Target, a bacterial KTSC domain-containing protein: MIEWTDIGGSERIVAEAYDAEAETIYVRFPNGVEYWYAACPPHVWEAFTAQGQSRGKYIADHLNHKPRGRHGG

Starting antibody Fv: VH: QVQLVQSGAEVKKPGASVKVSCKASGYTFTDYFMNWVRQAPGQGLEWMGDIDVEAGRIQYDKKFQGRVTMTRDTSISTAYMELSRLRSDDTAVYYCARRIASDKEDGGMDVWGQGTTVTVSS VL: DIQMTQSPSFLSASVGDRVTITCRASQGVLKYFAWYQQKPEKAPKRLIYAISKLQSGVPSRFSGSGSGTEFTLTISSLQPEDFATYYCQQYVEDPKTFGQGTKLEIK

Backbone model:
């Protein structure tokens, strides 16, 4: 079961989630599109959600080259 | 039947641009990413980038960043790849190839177009 | 970039032989690994994805195995139509990269 956390104040994403067993980060964009990023061990999630971390910059620099696709269609 | 049909062969001079089309049929176009892969004569396969057909989000191999543009038109189920400032070493067969967007394991390219030969010569 | 190295580069075998082709990645690729077959003048055809999952319509004589950085494609009983070049591919990290290819010739 994916537990989404709403993110206020970010222009790039509005929600995020992590499945530690699958090592998968989920993001929801403002337009409602949801992406999964695989091959993301816990330290990647910790860096992504660290205080002060720009979610948009982290996605561009670190997540977009990982296995990725749309969640939920 | 699932099918990707590409535009015909192109002969170009150095410095020109080429735009290859890839028309999809037999499946829901927006359920897939479209990849572009090229193969120089007698050589192996080189991934150039992909586009999420629904969302329009793109990744390029950095070797092509600044020269390649990938687009799509969902109203006619067609993806496009444009390569600019062509050089003789861009001579290759260019393939489109789909990947299902929703499956984490099914990440290879299951259906390929027939290929488009682009020849760059002076 | 992850480098994929296939061996052998060329292989000649007889109908009915068991054939293996190996592929080594310069770093771990987890399960994000595929095999393709390409016949002359044709587009590649995916045989296997996720290391060992056979594409629908691919004959059961093809199988894949491996883990970490080392992977194999096996053809259990070679048929005349298996003359082709075979490519491995990783898709754990962009740019997605392919091996150099293994050309299989049938005697």
């Amino acid at each position: 079961m994916i537990e989404w956390t709403d993110i206020g104040g970010s222009e790039r994403i509005v929600a995020e989630a992590y499945d530690a067993e699958a090592e998968t980060i989920y993001v929801r964009f403002p337009n409602g599109v949801e992406y999964w990023y695989a091959a993301c061990p816990p330290h990647v999630w910790e860096a992504f959600t660290a205080q002060g971390q720009s979610r948009g910059k982290y996605i561009a620099d670190h997540l977009n080259h990982k296995p990725r696709g749309r969640h939920g269609g | 039947q699932v099918q990707l049909v590409q535009s015909g062969a192109e002969v170009k001079k150095p410095g020109a641009s080429v735009k290859v089309s890839c028309k999809a049929s037999g499946y829901t176009f927006t359920d897939y990413f479209m990849n572009w892969v090229r193969q120089a004569p007698g050589q192996g396969l080189e991934w150039m980038g992909d586009i999420d057909v629904e969302a329009g989000r793109i990744q390029y191999d950095k070797k092509f960043q600044g020269r390649v543009t990938m687009t799509r038109d969902t109203s006619i189920s067609t993806a496009y790849m444009e390569l600019s400032r062509l050089r003789s070493d861009d001579t290759a067969v260019y393939y489109c190839a789909r990947r299902i967007a929703s499956d984490k394991e099914d990440g290879g390219m299951d259906v390929w177009g027939q290929g488009t030969t682009v020849t760059v010569s002076s | 970039d992850i480098q994929m190295t296939q061996s052998p580069s060329f292989l000649s075998a007889s109908v009915g032989d068991r054939v293996t082709i190996t592929c080594r990645a310069s770093q771990g690729v987890l399960k994000y690994f595929a095999w393709y077959q390409q016949k002359p003048e044709k587009a590649p055809k995916r045989l296997i994805y996720a290391i060992s999952k056979l594409q629908s319509g691919v004959p059961s004589r093809f199988s894949g195995s491996g883990s970490g950085t080392e992977f194999t494609l096996t053809i259990s009983s070679l048929q005349p139509e298996d003359f082709a070049t075979y490519y491995c591919q990783q898709y754990v990290e962009d740019p997605k990269t392919f091996g150099q290819g293994t050309k299989l010739e049938i005697k």

The modelled site combined strand residues, including the aromatic F29, Y35 and W36 and the R68–G69–R70 segment, with loops around A39 and from N64 to P67. Binder residues carry the prefix H: (heavy chain) or L: (light chain) and are numbered sequentially along each chain. Residues without a prefix, such as histidine H65, belong to the target.

Each round compared a mutant with the template, the best design up to that point. All structures and effects on binding were computed, and experiments would be needed to confirm them.

## Round 1: H:D103P

H:D103, in CDR-H3, only grazed W36 and was changed to proline. The mutation was expected to reduce affinity greatly, and no reliable binding pose emerged. So slight a contact does not explain the loss, although proline may have distorted the loop at this position. The starting design remained the template.

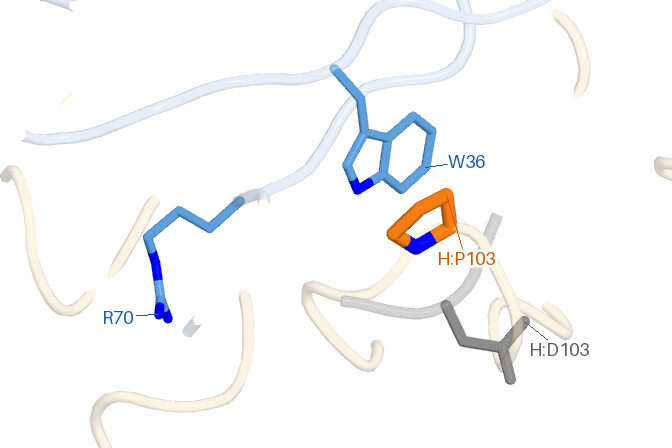
H:D103P overlaid on the template's pose near W36 and R70, with the old side chain in gray, the new one in orange and target residues in blue. Dashes in these pictures mark polar contacts in a single prediction; the text counts only contacts that most of the models share.

## Round 2: H:D50E

In CDR-H2, H:D50 formed a salt bridge with R68. Lengthening it to glutamate was computed to be about neutral, and the template was kept. The salt bridge survived, while H:Q59 lost its packing against R68 and H:K104 gained packing against Y26. The position apparently had room for an extra methylene when the negative charge was preserved.

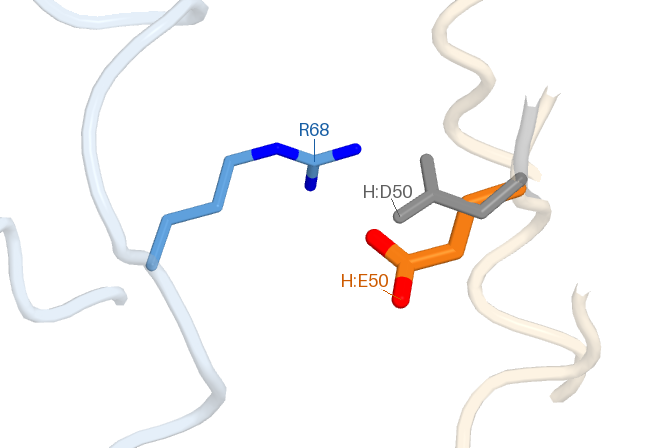
H:D50E beside target residue R68.

## Round 3: H:D52Q

Glutamine replaced H:D52, a CDR-H2 residue that lay against Y35 and R70, hydrogen-bonding to the first and forming a salt bridge with the second. The predicted effect was strongly negative. The Fv could not be placed with confidence, plausibly because a longer, neutral amide could not reproduce the charge pairing with R70.

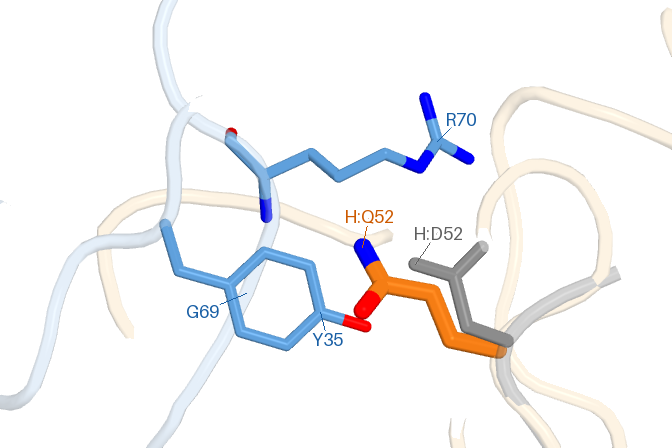
H:D52Q overlaid on the template's pose, with Y35, G69 and R70.

## Round 4: L:D94Y

L:D94 of CDR-L3 rested against H65, and their backbones shared a hydrogen bond. Tyrosine here was computed to be unfavorable and was not retained. Both interactions persisted, and L:Y32 gained contact with A38, so the contacts do not account for the decline. A small acidic residue may simply suit the neighborhood of H65 and K66 better.

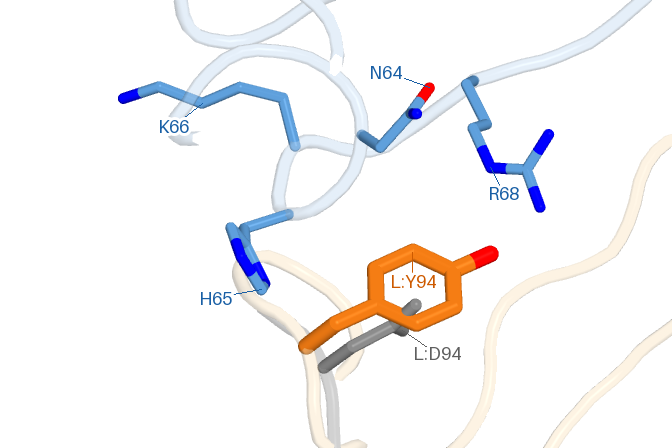
L:D94Y with target residues N64, H65, K66 and R68.

## Round 5: H:D50W

The salt-bridge partner of R68, H:D50, was changed to tryptophan. This was expected to reduce affinity sharply, and the model gave no dependable complex. The indole removed the negative charge facing R68 and may also have crowded the interface.

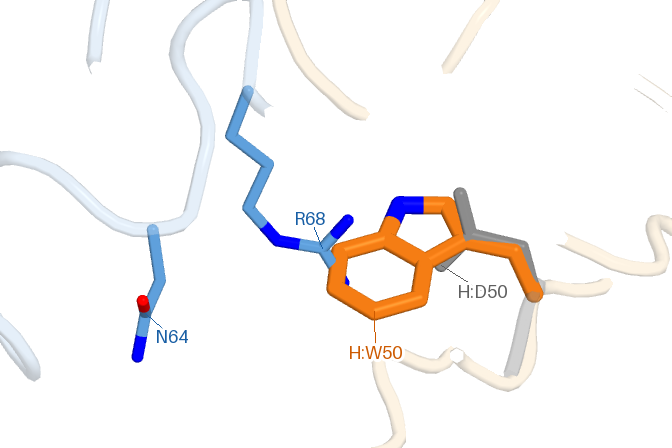
H:D50W superimposed on the template's pose near N64 and R68.

## Round 6: L:Y32N

L:Y32, which packed against P67 from CDR-L1, was mutated to asparagine. The change was computed to be highly unfavorable, leaving the binding mode uncertain. Aromatic rings pack well against proline, and a short polar side chain probably could not supply a comparable surface.

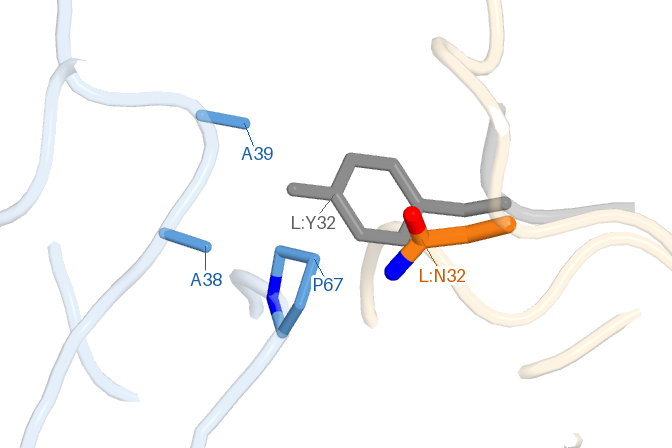
L:Y32N overlaid on the template's pose, with A38, A39 and P67.

## Round 7: H:F33D

Aspartate was substituted for H:F33 in CDR-H1, whose ring lay over R68 and G69. The predicted effect was large and negative, and no trustworthy pose was obtained. Although an acid might seem a natural partner for R68, this position likely needed a broad nonpolar face to cover the strand exposed at G69.

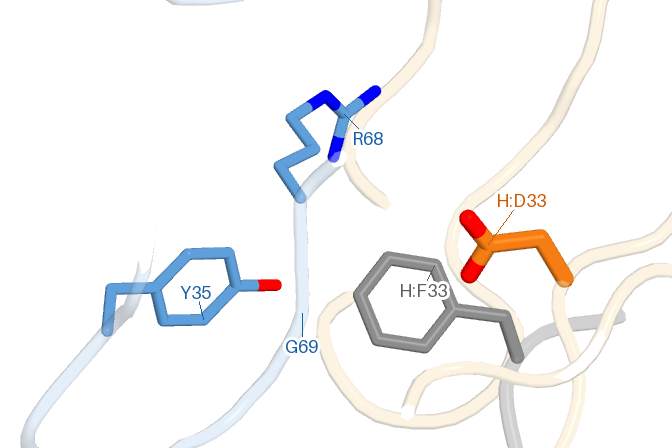
H:F33D with target residues Y35, R68 and G69.

## Round 8: H:D50G

Glycine at H:D50 removed the side chain that paired with R68. The mutation was expected to reduce affinity substantially, and the complex was poorly defined. Because glycine adds no bulk, the result pointed to the missing salt bridge, though added backbone flexibility could have contributed.

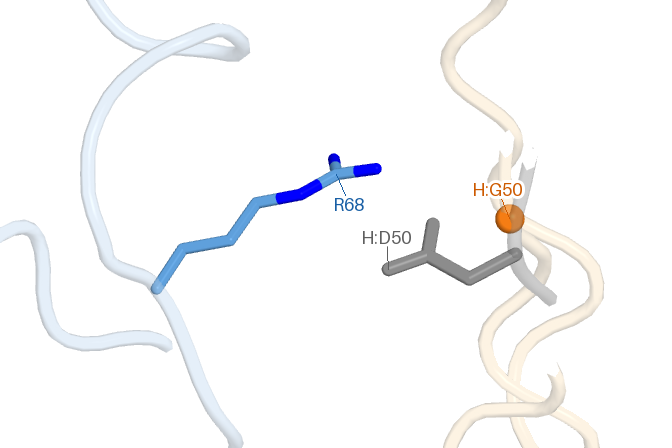
H:D50G next to target residue R68.

## Round 9: H:Y32W

H:Y32 in CDR-H1, in only marginal contact with R70, was enlarged to tryptophan. A strongly negative effect was predicted, with no well-defined placement on the target. Direct contacts offer little explanation. The larger ring may have disturbed the packing that shaped the heavy-chain loops.

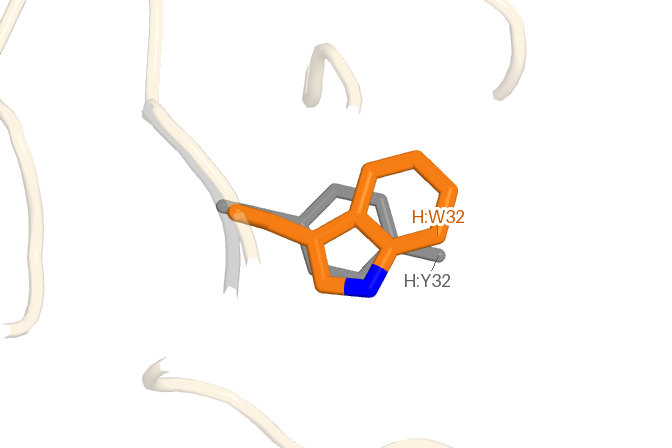
H:Y32W, with no target residue near enough to be drawn.

## Round 10: H:R99I

H:R99 in CDR-H3 hydrogen-bonded to the backbone of R68, while also sitting near that residue's positive charge. Its replacement by isoleucine was computed to be very unfavorable, and the starting design was still the template. No reliable pose resulted. The hydrogen bond, or the arginine's support of the loop, presumably outweighed any relief from charge repulsion.

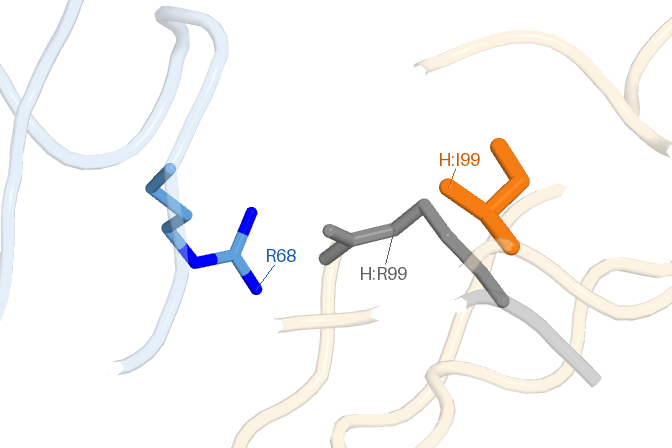
H:R99I alongside target residue R68.

## Round 11: H:K104A

H:K104 in CDR-H3, which touched T24 and W36 and hydrogen-bonded to Y26, was shortened to alanine. The mutation was expected to enhance affinity, and the variant became the template.

H:A104 kept only the contact with W36. Nearby, H:A101 gained a backbone hydrogen bond to W36, while L:K96 came close to the like charge of R68. A compact side chain may have let the loop settle better against the tryptophan, more than repaying the lost lysine contacts.

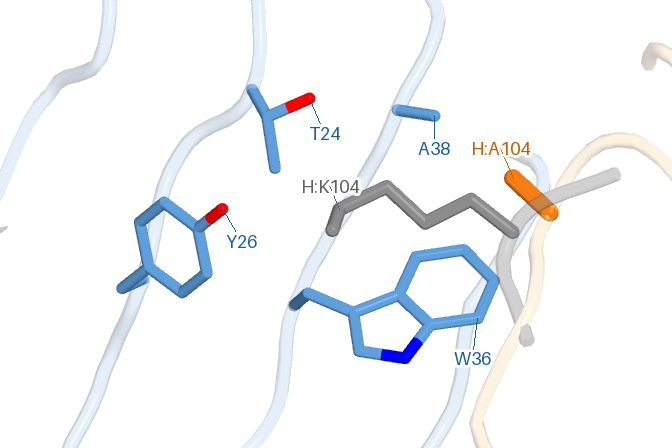
H:K104A with target residues T24, Y26, W36 and A38.

## Round 12: H:A104P

The new H:A104, resting against W36, was changed to proline. The predicted effect was positive, and proline was carried forward. The contacts were unchanged, so they do not explain the gain. The ring may have held CDR-H3 in a shape suited to binding while presenting a nonpolar surface to the indole. The contrast with H:D103P suggests that proline's value depended on its exact place in the loop.

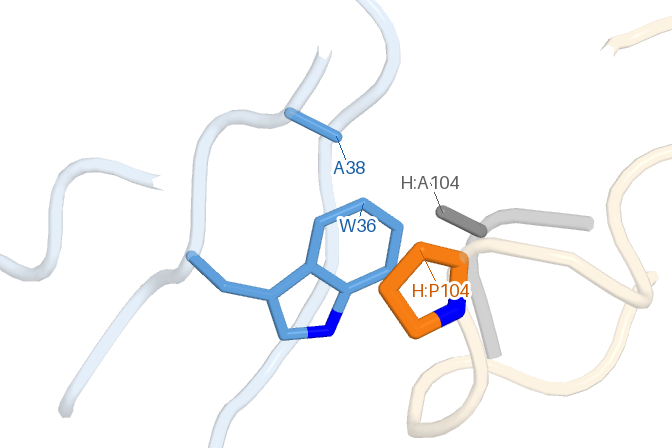
H:A104P near target residues W36 and A38.

## Round 13: H:D52S

In the updated template, H:D52 still hydrogen-bonded to Y35 and met R70 through packing and a salt bridge. Serine in its place was computed to be strongly unfavorable, and the binding geometry became uncertain. Serine and glutamine can both form hydrogen bonds, so their similar outcomes suggested that the carboxylate's charge and placement mattered more than polarity alone.

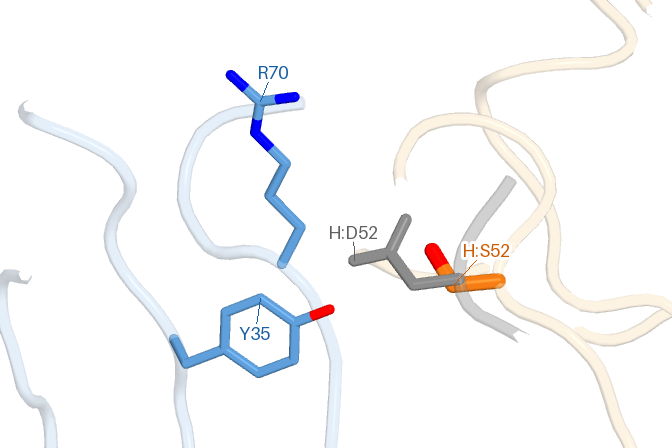
H:D52S with target residues Y35 and R70.

## Round 14: L:Y32L

Leucine replaced L:Y32, which by now contacted both A38 and P67. This was expected to reduce affinity markedly, so tyrosine stayed. Leucine still reached P67 but lost A38. Together with the asparagine result, this implied that the position favored the reach and flat face of a tyrosine ring, and that hydrophobicity alone was insufficient.

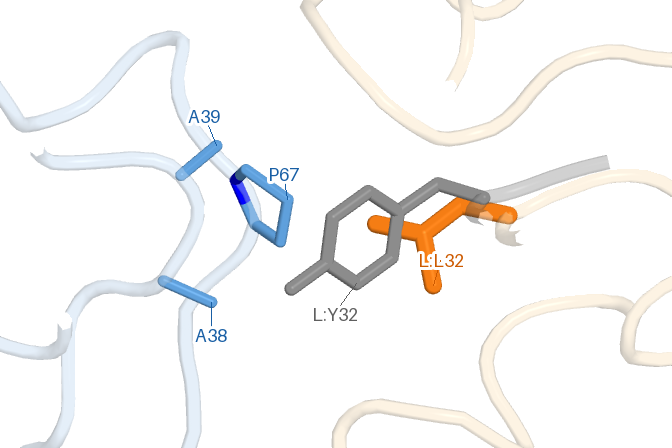
L:Y32L near target residues A38, A39 and P67.

## Round 15: H:D50Q

H:D50, still paired with R68, was mutated to glutamine. The predicted effect was severely negative, and no convincing complex was modelled. Glutamine closely resembles the tolerated glutamate in size but lacks its charge. Although the two were tested on different templates, charge was the simplest explanation for all the results at this position.

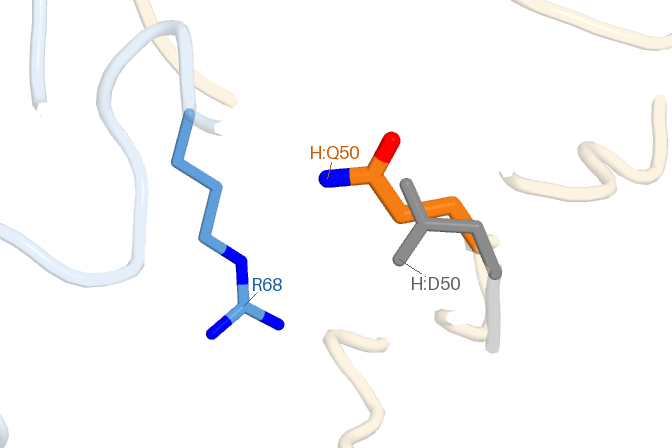
H:D50Q beside target residue R68.

## Round 16: H:R57F

H:R57 in CDR-H2 lay against F29 and Y35 and was exchanged for phenylalanine. The mutation was computed to be favorable and entered the template.

H:F57 touched the same aromatic residues. In addition, H:F33 gained packing against Y35, and the charge of H:R99 was no longer close to that of R68. A neutral ring probably matched this aromatic patch better than arginine, whose charged group is costly to shield from water.

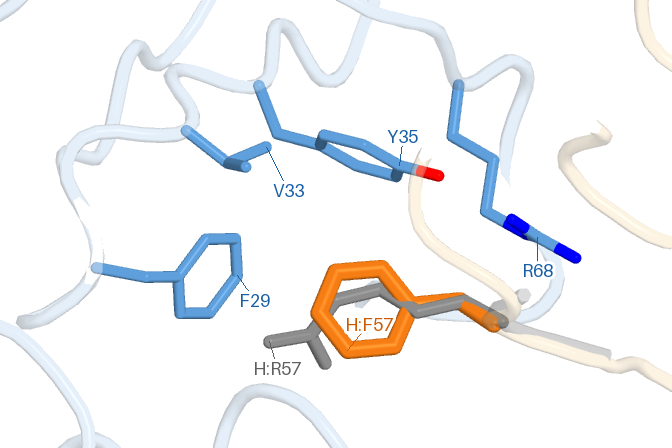
H:R57F with target residues F29, V33, Y35 and R68.

## Round 17: H:A55S

H:A55 in CDR-H2, which lightly brushed V33 and R70, was changed to serine. The substitution was expected to reduce affinity and was not kept. Serine did form a new hydrogen bond to Y35, so the contacts alone leave the result unexplained. Since Y35 already had a partner in H:D52, the extra bond may not have repaid the cost of desolvating the serine hydroxyl.

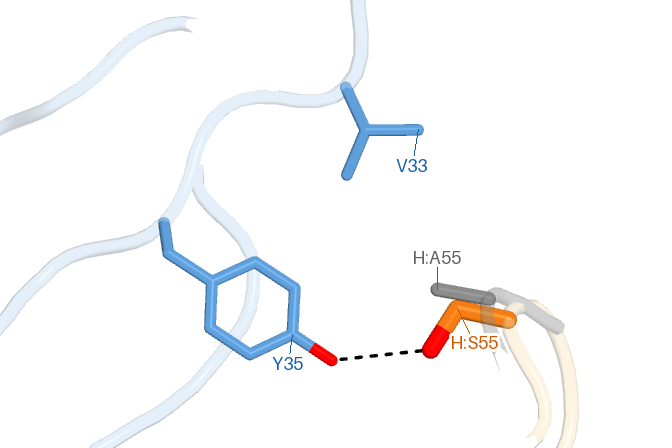
H:A55S near target residues V33 and Y35.

## Final design and target preferences

The best design of the series carried H:R57F/H:K104P, which together were expected to enhance affinity greatly over the start.

Final Fv: VH: QVQLVQSGAEVKKPGASVKVSCKASGYTFTDYFMNWVRQAPGQGLEWMGDIDVEAGFIQYDKKFQGRVTMTRDTSISTAYMELSRLRSDDTAVYYCARRIASDPEDGGMDVWGQGTTVTVSS VL: DIQMTQSPSFLSASVGDRVTITCRASQGVLKYFAWYQQKPEKAPKRLIYAISKLQSGVPSRFSGSGSGTEFTLTISSLQPEDFATYYCQQYVEDPKTFGQGTKLEIK

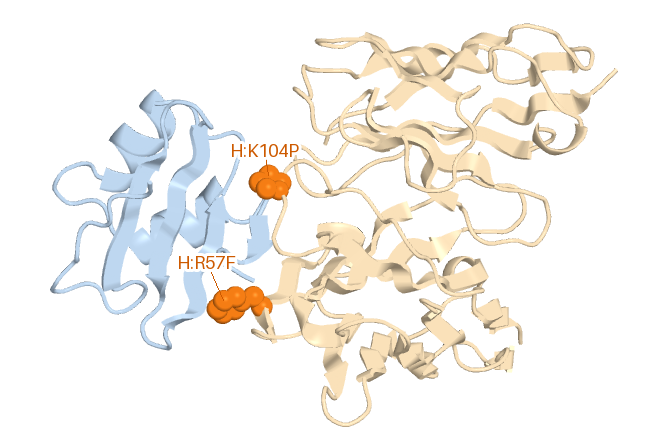
The whole final complex, with the target in pale blue, the binder in pale orange and the side chains that differ from the start as orange spheres.

The predictions favored a binder that met the target's strand arginines with acids: aspartate or glutamate at H:50 for R68, and aspartate at H:52 for R70 and Y35. In the final model, H:E54 also formed a salt bridge with R70. Hydrogen bonds involving backbone atoms linked H:R99 to R68, H:T30 to R70, H:A101 to W36 and R70, H:Q59 to N64, and L:D94 to H65. Of these hydrogen-bonding residues, only H:R99 and L:D94 were varied, and the original was preferred in both cases.

Around this polar core, the predictions favored rings: H:F33 over Y35, R68 and G69, H:F57 against F29 and Y35, and L:Y32 against A38 and P67. W36 was best matched by a compact nonpolar residue at H:104, with proline ahead of alanine.

The predictions argued against neutralizing H:D50 or H:D52, or trading the rings of H:F33 and L:Y32 for smaller side chains. They also disfavored proline at H:103, tryptophan at H:32 and serine at H:55, even though the original residues there made little contact with the target.